# A nanobody against a Methylobacterium DUF6883 protein

## The starting design and how it sits

The target is a DUF6883 domain-containing protein from Methylobacterium, and the sequence may cover just one domain of it.

Target: MTAAHPYPSAFTIPESKIAGYLLNLNSVDGAAKAGLLMRFGFSPDRPLELMDALGRHPSPSSWVAAFETPYGIKHYFEGPLSSPGGRTLRIRSVWQVDGDAKGGTARFVTLRPLPRPAEERR

Starting nanobody (VHH): QVQLQESGGGLVQAGGSLRLSCAVSGSTVSIFEVGWYRQAPGKQREFVASILTSGSTRYRDSVKGRFTISRDNAKNTVYLQMNSLKPEDTAVYYCNALDRSRGTYYIFRHYWGQGTQVTVSS

The predicted pose of the binder on its target:
């Protein structure tokens, strides 16, 4: 129920977010995420697998927040990220529609691992 | 402009069958990866089945052997044949069409239907 802002029309992922951040063990901000993603079977040798998983992650039913910032509108999606091994990792993906591009394309900003709901861990 | 319309949902006794349809307008169905997703109240959306542009199909493990996804290019429609239905299959079923392009960065366009309710009584 985030109708205060329009749902994005498209989602883009800069290549640098994959190779330079999420699958880069030497990234200051990304190394822990890279370690986790690689434990789920993602690999810098196959960057398109993570690219495709992230591009599929947003949906209207997983859209949990949209709010303005000085730089545009941030959109949060929470749900499972499918991995090459068939396991899923629950994440929040963060996307931004920049400045004056209302209702337009949201670019990937980051992801954050989330704990699984307690009922699903039984 | 691309629109998806689901149909074929309803109430059915356990063990019964339903066929869902996803009619595509505004574009040619064969250029998309088309998938079915479902969401029960209080649960996260989950993948059910997809058919790639190549015609290859993928299924969630719990529906393999019971559900069949297919594409009819002449009718511009994707189908989900659901056999041996169980109460745990009860959900709103959504059709999703994914169009992606690649260049300096990757662009994902998702098109979603409004959903069709499937209710399986025990």
């Amino acid at each position: 129920m985030t109708a205060a802002h329009p749902y994005p029309s498209a989602f883009t992922i800069p290549e640098s977010k994959i190779a330079g951040y999420l699958l880069n063990l030497n990234s200051v901000d990304g190394a822990a995420k890279a370690g986790l993603l690689m434990r789920f079977g993602f690999s810098p040798d196959r960057p398109l697998e993570l690219m495709d998983a992230l591009g599929r992650h947003p949906s209207p039913s997983s859209w949990v927040a949209a709010f303005e910032t000085p730089y545009g509108i941030k959109h949060y999606f929470e749900g499972p990220l499918s991995s090459p091994g068939g396991r899923t990792l629950r994440i929040r993906s963060v996307w931004q529609v920049d400045g004056d591009a209302k209702g337009g394309t949201a670019r990937f900003v980051t992801l954050r691992p989330l704990p699984r709901p307690a009922e699903e861990r039984r | 402009q691309v629109q998806l319309q689901e149909s074929g949902g309803g109430l059915v006794q356990a063990g019964g069958s339903l066929r869902l349809s996803c009619a595509v307008s505004g574009s040619t169905v064969s250029i998309f990866e088309v998938g079915w997703y479902r969401q029960a109240p209080g649960k996260q959306r989950e993948f059910v089945a997809s058919i790639l542009t190549s015609g290859s199909t993928r299924y969630r493990d719990s529906v393999k052997g019971r559900f069949t996804i297919s594409r009819d290019n002449a009718k511009n429609t994707v189908y989900l044949q659901m056999n041996s239905l169980k109460p745990e299959d009860t959900a709103v079923y959504y059709c999703n069409a994914l169009d992606r392009s690649r260049g300096t960065y990757y662009i994902f366009r998702h098109y979603w239907g409004q959903g069709t309710q499937v209710t399986v009584s025990s």

Numbering runs sequentially along each chain and follows no antibody scheme. Target residues are labelled as such; all others belong to the nanobody. Every structure and outcome here is computed, and none has been checked by experiment.

CDR3 lies along a target strand, with backbone hydrogen bonds from Y106 to target I13 and from F108 to target F11. Both rings also reach a neighbouring helix, Y106 at target L48 and M51, and F108 at target M51, D52 and G55. On that helix, R100 forms a salt bridge with target D52, and E33 of CDR1 forms one with target R56. Framework residue W112 rests against target S59 and P60.

Each mutant is made from, and compared with, the working design, meaning the best so far. This is initially the starting design.

## CDR3 beside the target strand

I107N weakens predicted binding. The CDR3 isoleucine lies against target T12, between the residues that pair with the strand, whereas the mutant cannot be placed reliably on the target. Asparagine is polar and less suited to extended strands, so the position probably prefers a hydrophobic side chain.

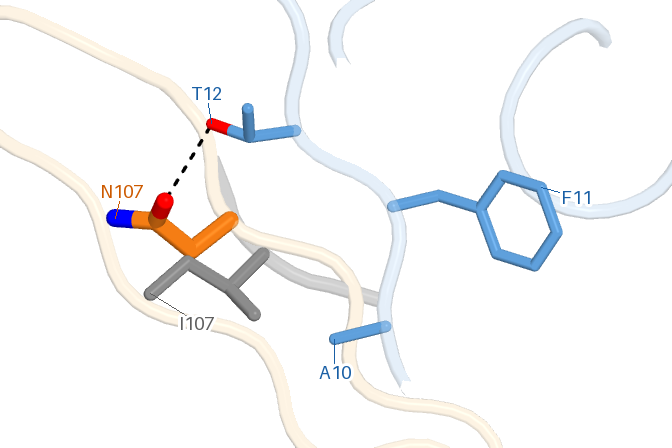
I107N beside target A10, F11 and T12, with the old side chain in gray, the new one in orange and target residues in blue. These views use one predicted model apiece and draw its polar contacts as dashes; only those that persist from model to model count as bonds in the text.

With L98R, R102F and I107Y together in CDR3, computed binding goes down sharply. L98 touches target R56, I107 touches target T12, and R102 has no steady partner. The mutant has no dependable bound structure. An arginine next to target R56 could be repelled, but the effects of these changes cannot be separated.

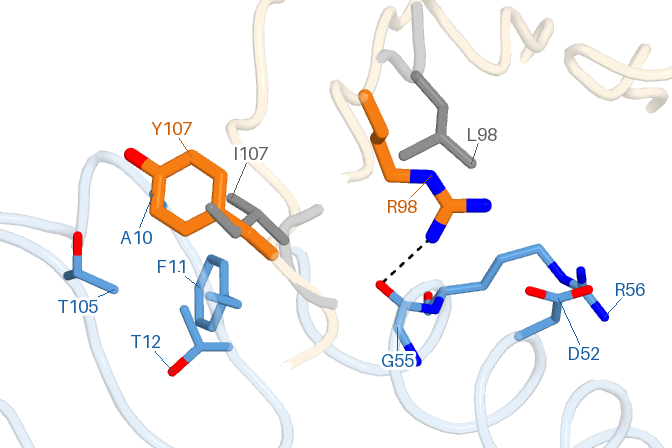
I107Y and L98R with target A10, F11, T12, D52, G55 and R56.

The mutant carrying E33V, I107S and F108W ranks far worse. Its position on the target is uncertain. Valine cannot keep the salt bridge to target R56, serine offers target T12 little nonpolar surface, and tryptophan may be too bulky where F108 fits between strand and helix. Any of these could contribute.

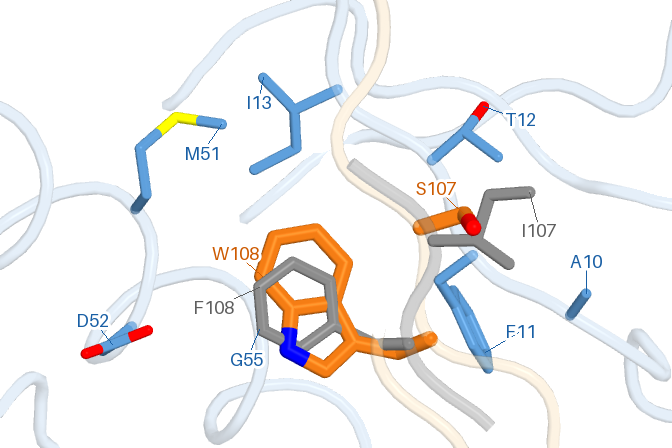
F108W and I107S with target A10 to I13, M51, D52 and G55.

## Around target R56

Combining E33Q, L98W and H110D is expected to reduce affinity. The original residues all meet target R56, and H110 also hydrogen-bonds to the backbone of target G55. The mutant alters both charge and bulk around the arginine, but it yields no trustworthy complex to show which matters.

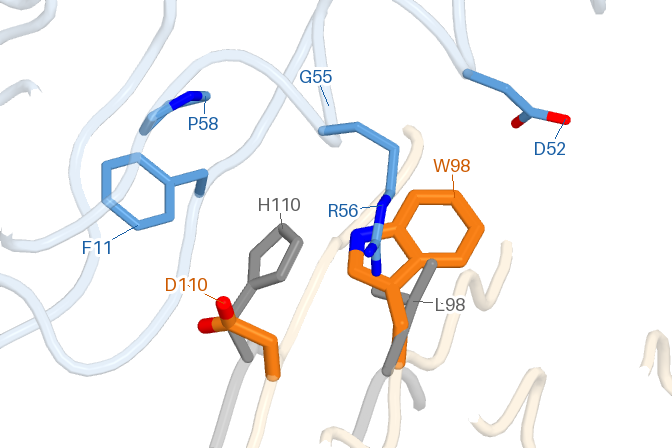
L98W and H110D with target F11, D52, G55, R56 and P58.

E33Q alone also ranks worse, again without a reliable placement. Glutamine keeps the length of glutamate but lacks the charge that pairs with target R56. The salt bridge therefore seems useful in the starting design.

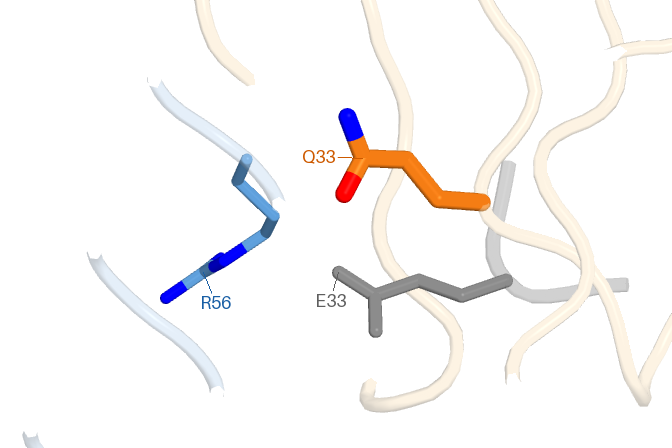
E33Q next to target R56.

## CDR3 between strand and helix

Predicted binding is much weaker with R102L, Y106S and R109L. R102 has no regular contact, R109 leans on target A10, and Y106 covers target L48 and M51. Serine could keep the backbone pairing with target I13 but could not cover that hydrophobic patch. This is a plausible cost, though the change is not isolated and the mutant's binding mode is unresolved.

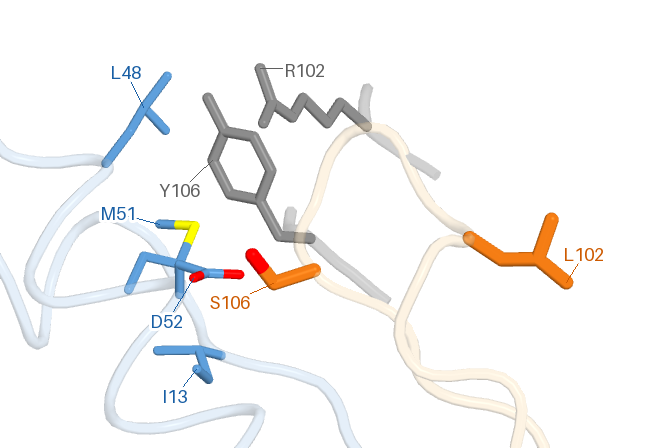
Y106S and R102L with target I13, L48, M51 and D52.

Y105D is expected to enhance affinity. The tyrosine lies against target T12 and P14, while the aspartate touches target I13 and P14, and H110 gains a contact with target F11. The shorter side chain may let CDR3 settle more closely along the strand. No salt bridge appears, so the contacts give no clear role to the charge. Y105D enters the working design.

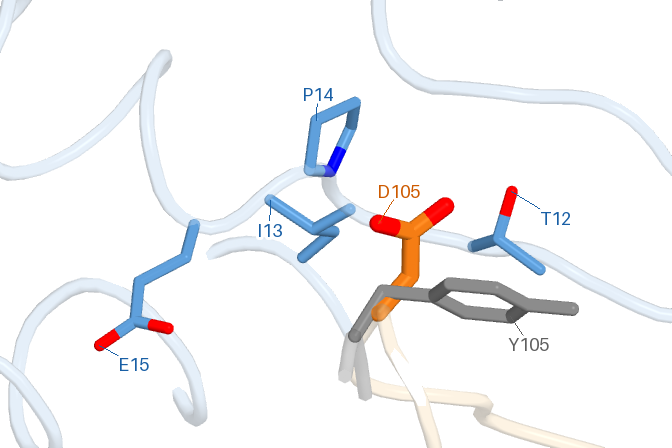
Y105D with target T12, I13, P14 and E15.

L98N, I107L and R109Y together send computed binding far down. In the working design, L98 only grazes target R56, while I107 and R109 lie against target T12 and A10. No clear arrangement emerges for the mutant, so the contacts do not explain the loss or assign it to one change.

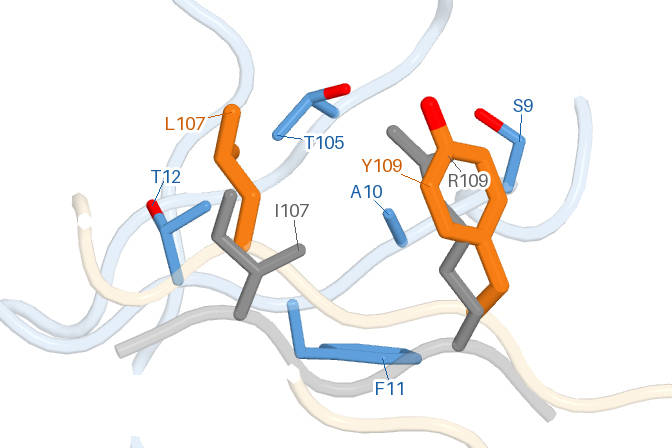
I107L and R109Y, overlaid on the earlier design's pose, with target S9, A10, F11 and T12.

A mutant with R100E, Y106D and H110Q ranks much worse. R100 pairs with target D52, Y106 contacts target E15, L48 and M51, and H110 touches target F11 and hydrogen-bonds to target G55. The mutant does not dock convincingly. Its new acids would sit near target D52 and E15, so charge repulsion and loss of the tyrosine ring are both possible causes.

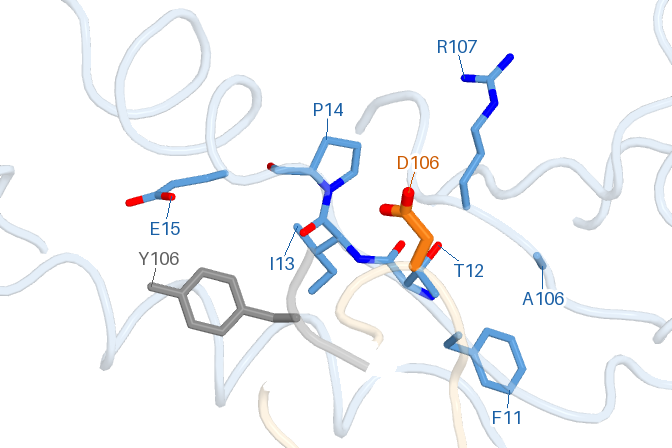
Y106D, overlaid on the earlier design's pose, with target F11 to E15.

## The helix face at target D52 and R56

Predicted binding is stronger with T28I and E33N in CDR1 and F108Y in CDR3. Position 28 has no steady contact before or after. N33 gives up the salt bridge and only brushes target R56, so that bridge is dispensable in this combination. Y108 keeps the contacts of phenylalanine and adds hydrogen bonds to target D52 and to the backbone of target M51 and D52.

Nearby, F32 now touches target D52, while R100 reaches target L48 and is no longer close to the like charge of target R56. The tyrosine hydroxyl is an appealing explanation, but it is not tested alone. All three changes are carried forward.

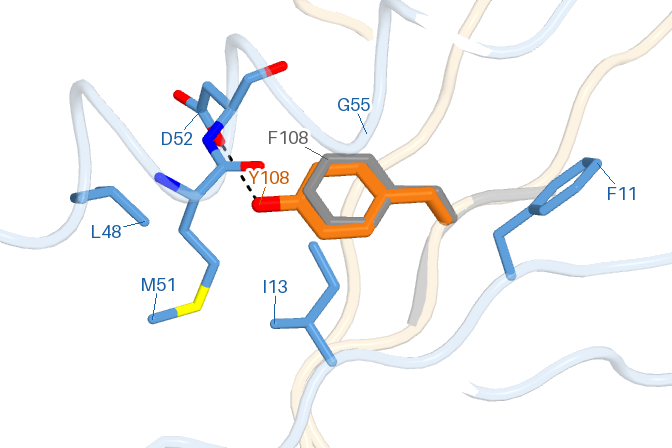
F108Y with target F11, I13, L48, M51, D52 and G55.

L52I in CDR2 leaves computed binding about the same. Both isomers rest against target R56, and N33 makes fuller contact with that arginine in the mutant. The site appears to accept either branching pattern. The working design keeps leucine.

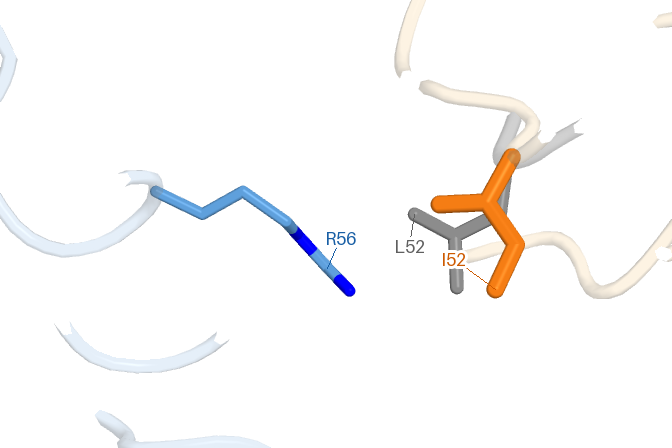
L52I next to target R56.

Y108K is expected to reduce affinity greatly. Lysine keeps the backbone pairing with target F11 and hydrogen-bonds to the backbone of target G55, but loses the tyrosine's contacts with target I13, M51 and D52. The nanobody shifts, and F32, L98 and R100 each lose contact with part of the helix. New interactions, including a salt bridge from R102 to target D52, do not make up for this. A charge seems poorly suited to this largely nonpolar site.

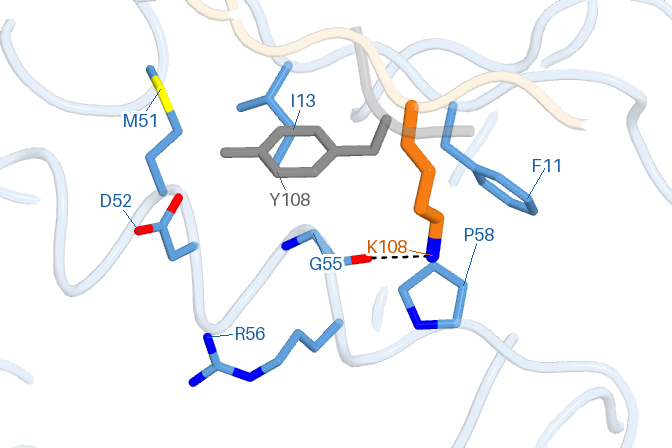
Y108K with target F11, I13, M51, D52, G55 and R56.

Computed binding goes down with F32D. The CDR1 phenylalanine lies across target D52 and R56, whereas aspartate finds no steady partner, despite the nearby arginine. L98 picks up a contact with target G55, but the lost ring surface probably matters more.

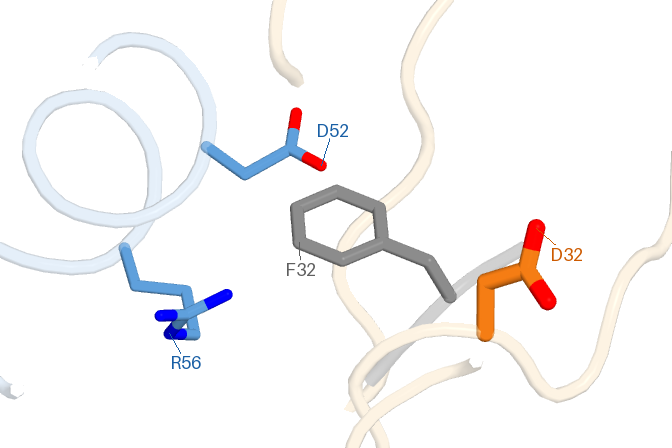
F32D with target D52 and R56.

## The CDR3 strand and the flanking loops

Y106R ranks worse. Arginine keeps the backbone pairing with target I13, still reaches target L48 and M51, and adds a backbone hydrogen bond to target T12. However, it loses touch with target E15, while D105 comes away from target I13 and I107 from target T12. The ring may hold this stretch in place better than a flexible, charged chain does.

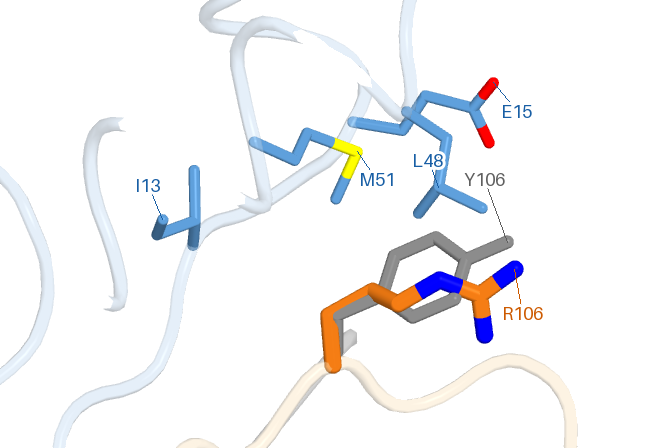
Y106R with target I13, E15, L48 and M51.

F32Q, L98W and D105I together give weaker predicted binding. Like aspartate at position 32, glutamine loses the contacts with target D52 and R56. W98 touches both of those residues, and H110 gains target P58. I105 lies against target T12 and P14, as the original tyrosine does, and gives up target I13. The changes at 32 and 105 both echo less favorable single substitutions, but their shares are unknown.

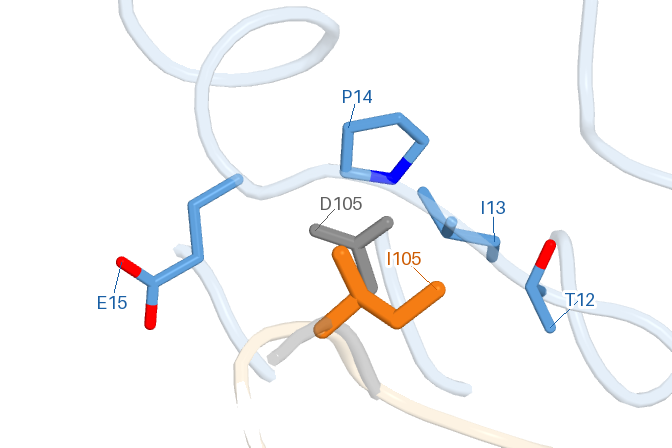
D105I with target T12, I13, P14 and E15.

With R58E, I107L and Y108M, computed binding goes up. In CDR2, R58 hydrogen-bonds to target S82 but sits near the like charge of target R56, and glutamate turns that repulsion into a salt bridge. L107 keeps the contact with target T12. M108 retains the backbone pairing with target F11 and touches target G55, while losing the ring's other contacts and hydrogen bonds.

Y106 adds contacts with target T12 and I13, and framework Y37 meets target P60, while L98 leaves target R56 and R109 leaves target A10. The charge reversal is a plausible source of the gain, though it is not isolated. Position 108 evidently need not be aromatic in this setting. All three changes join the working design.

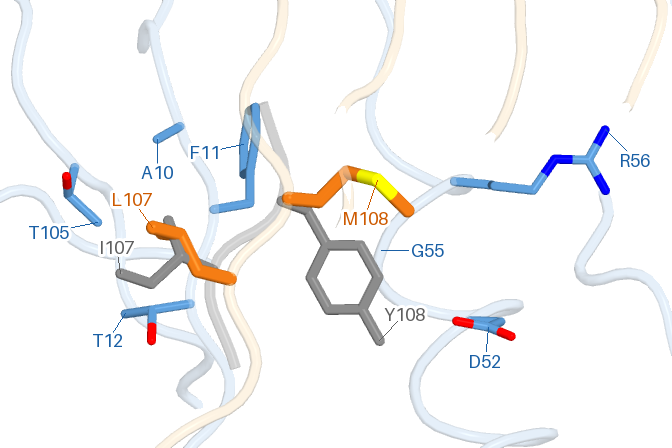
Y108M and I107L with target A10, F11, T12, D52, G55 and R56.

Predicted binding is far weaker with F32N, E58Y and H110A. N32 loses target D52 and R56, and Y58 trades the salt bridge for a contact with target P84. H110 pairs with the backbone of target S9 and touches target F11, whereas alanine only skims target G55 and R56. The nanobody moves, bringing N33 and Y37 to the helix but pulling Y37 and Q44 away from target P60. Several anchors go at once, so none can be singled out.

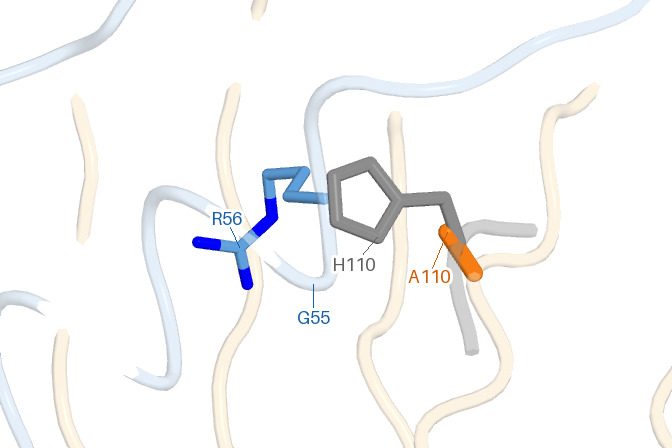
H110A with target G55 and R56, the earlier binder overlaid on the new pose.

## The whole interface

The best design overall carries T28I, E33N, R58E, Y105D, I107L and F108M. It ranks far better than the start, and its predicted interface is moderately confident.

Final sequence: QVQLQESGGGLVQAGGSLRLSCAVSGSIVSIFNVGWYRQAPGKQREFVASILTSGSTEYRDSVKGRFTISRDNAKNTVYLQMNSLKPEDTAVYYCNALDRSRGTDYLMRHYWGQGTQVTVSS

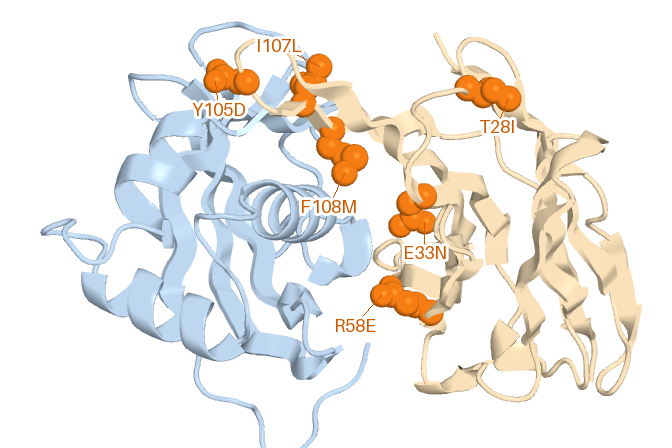
The final complex, with the target in pale blue, the nanobody in pale orange and side chains that differ from the start as orange spheres.

## What this target wants

The predictions favor a CDR3 that pairs with the target backbone, through position 106 to target I13, 108 to target F11 and 110 to target S9. They favor aspartate at 105, an aliphatic side chain at 107, and tyrosine at 106, which covers target L48 and M51 and ends up hydrogen-bonding to target D52. Position 108 takes an uncharged, largely hydrophobic residue such as phenylalanine, tyrosine or methionine. Histidine is the safest choice at 110, although its replacements are tested only in combinations.

On the helix, the favored arrangement has F32 across target D52 and R56, with leucine or isoleucine at 52 beside the arginine. Opposite charges complete it, R100 facing target D52 and E58 facing target R56. Framework residues Y37, Q44, R45 and W112 gather around target P60.

The predictions argue against polar replacements for F32, arginine at 106, asparagine at 107 and lysine at 108, and against neutralizing E33 with no other change. Mutants that put like charges near target D52 or R56 also fare poorly, though each carries other changes as well.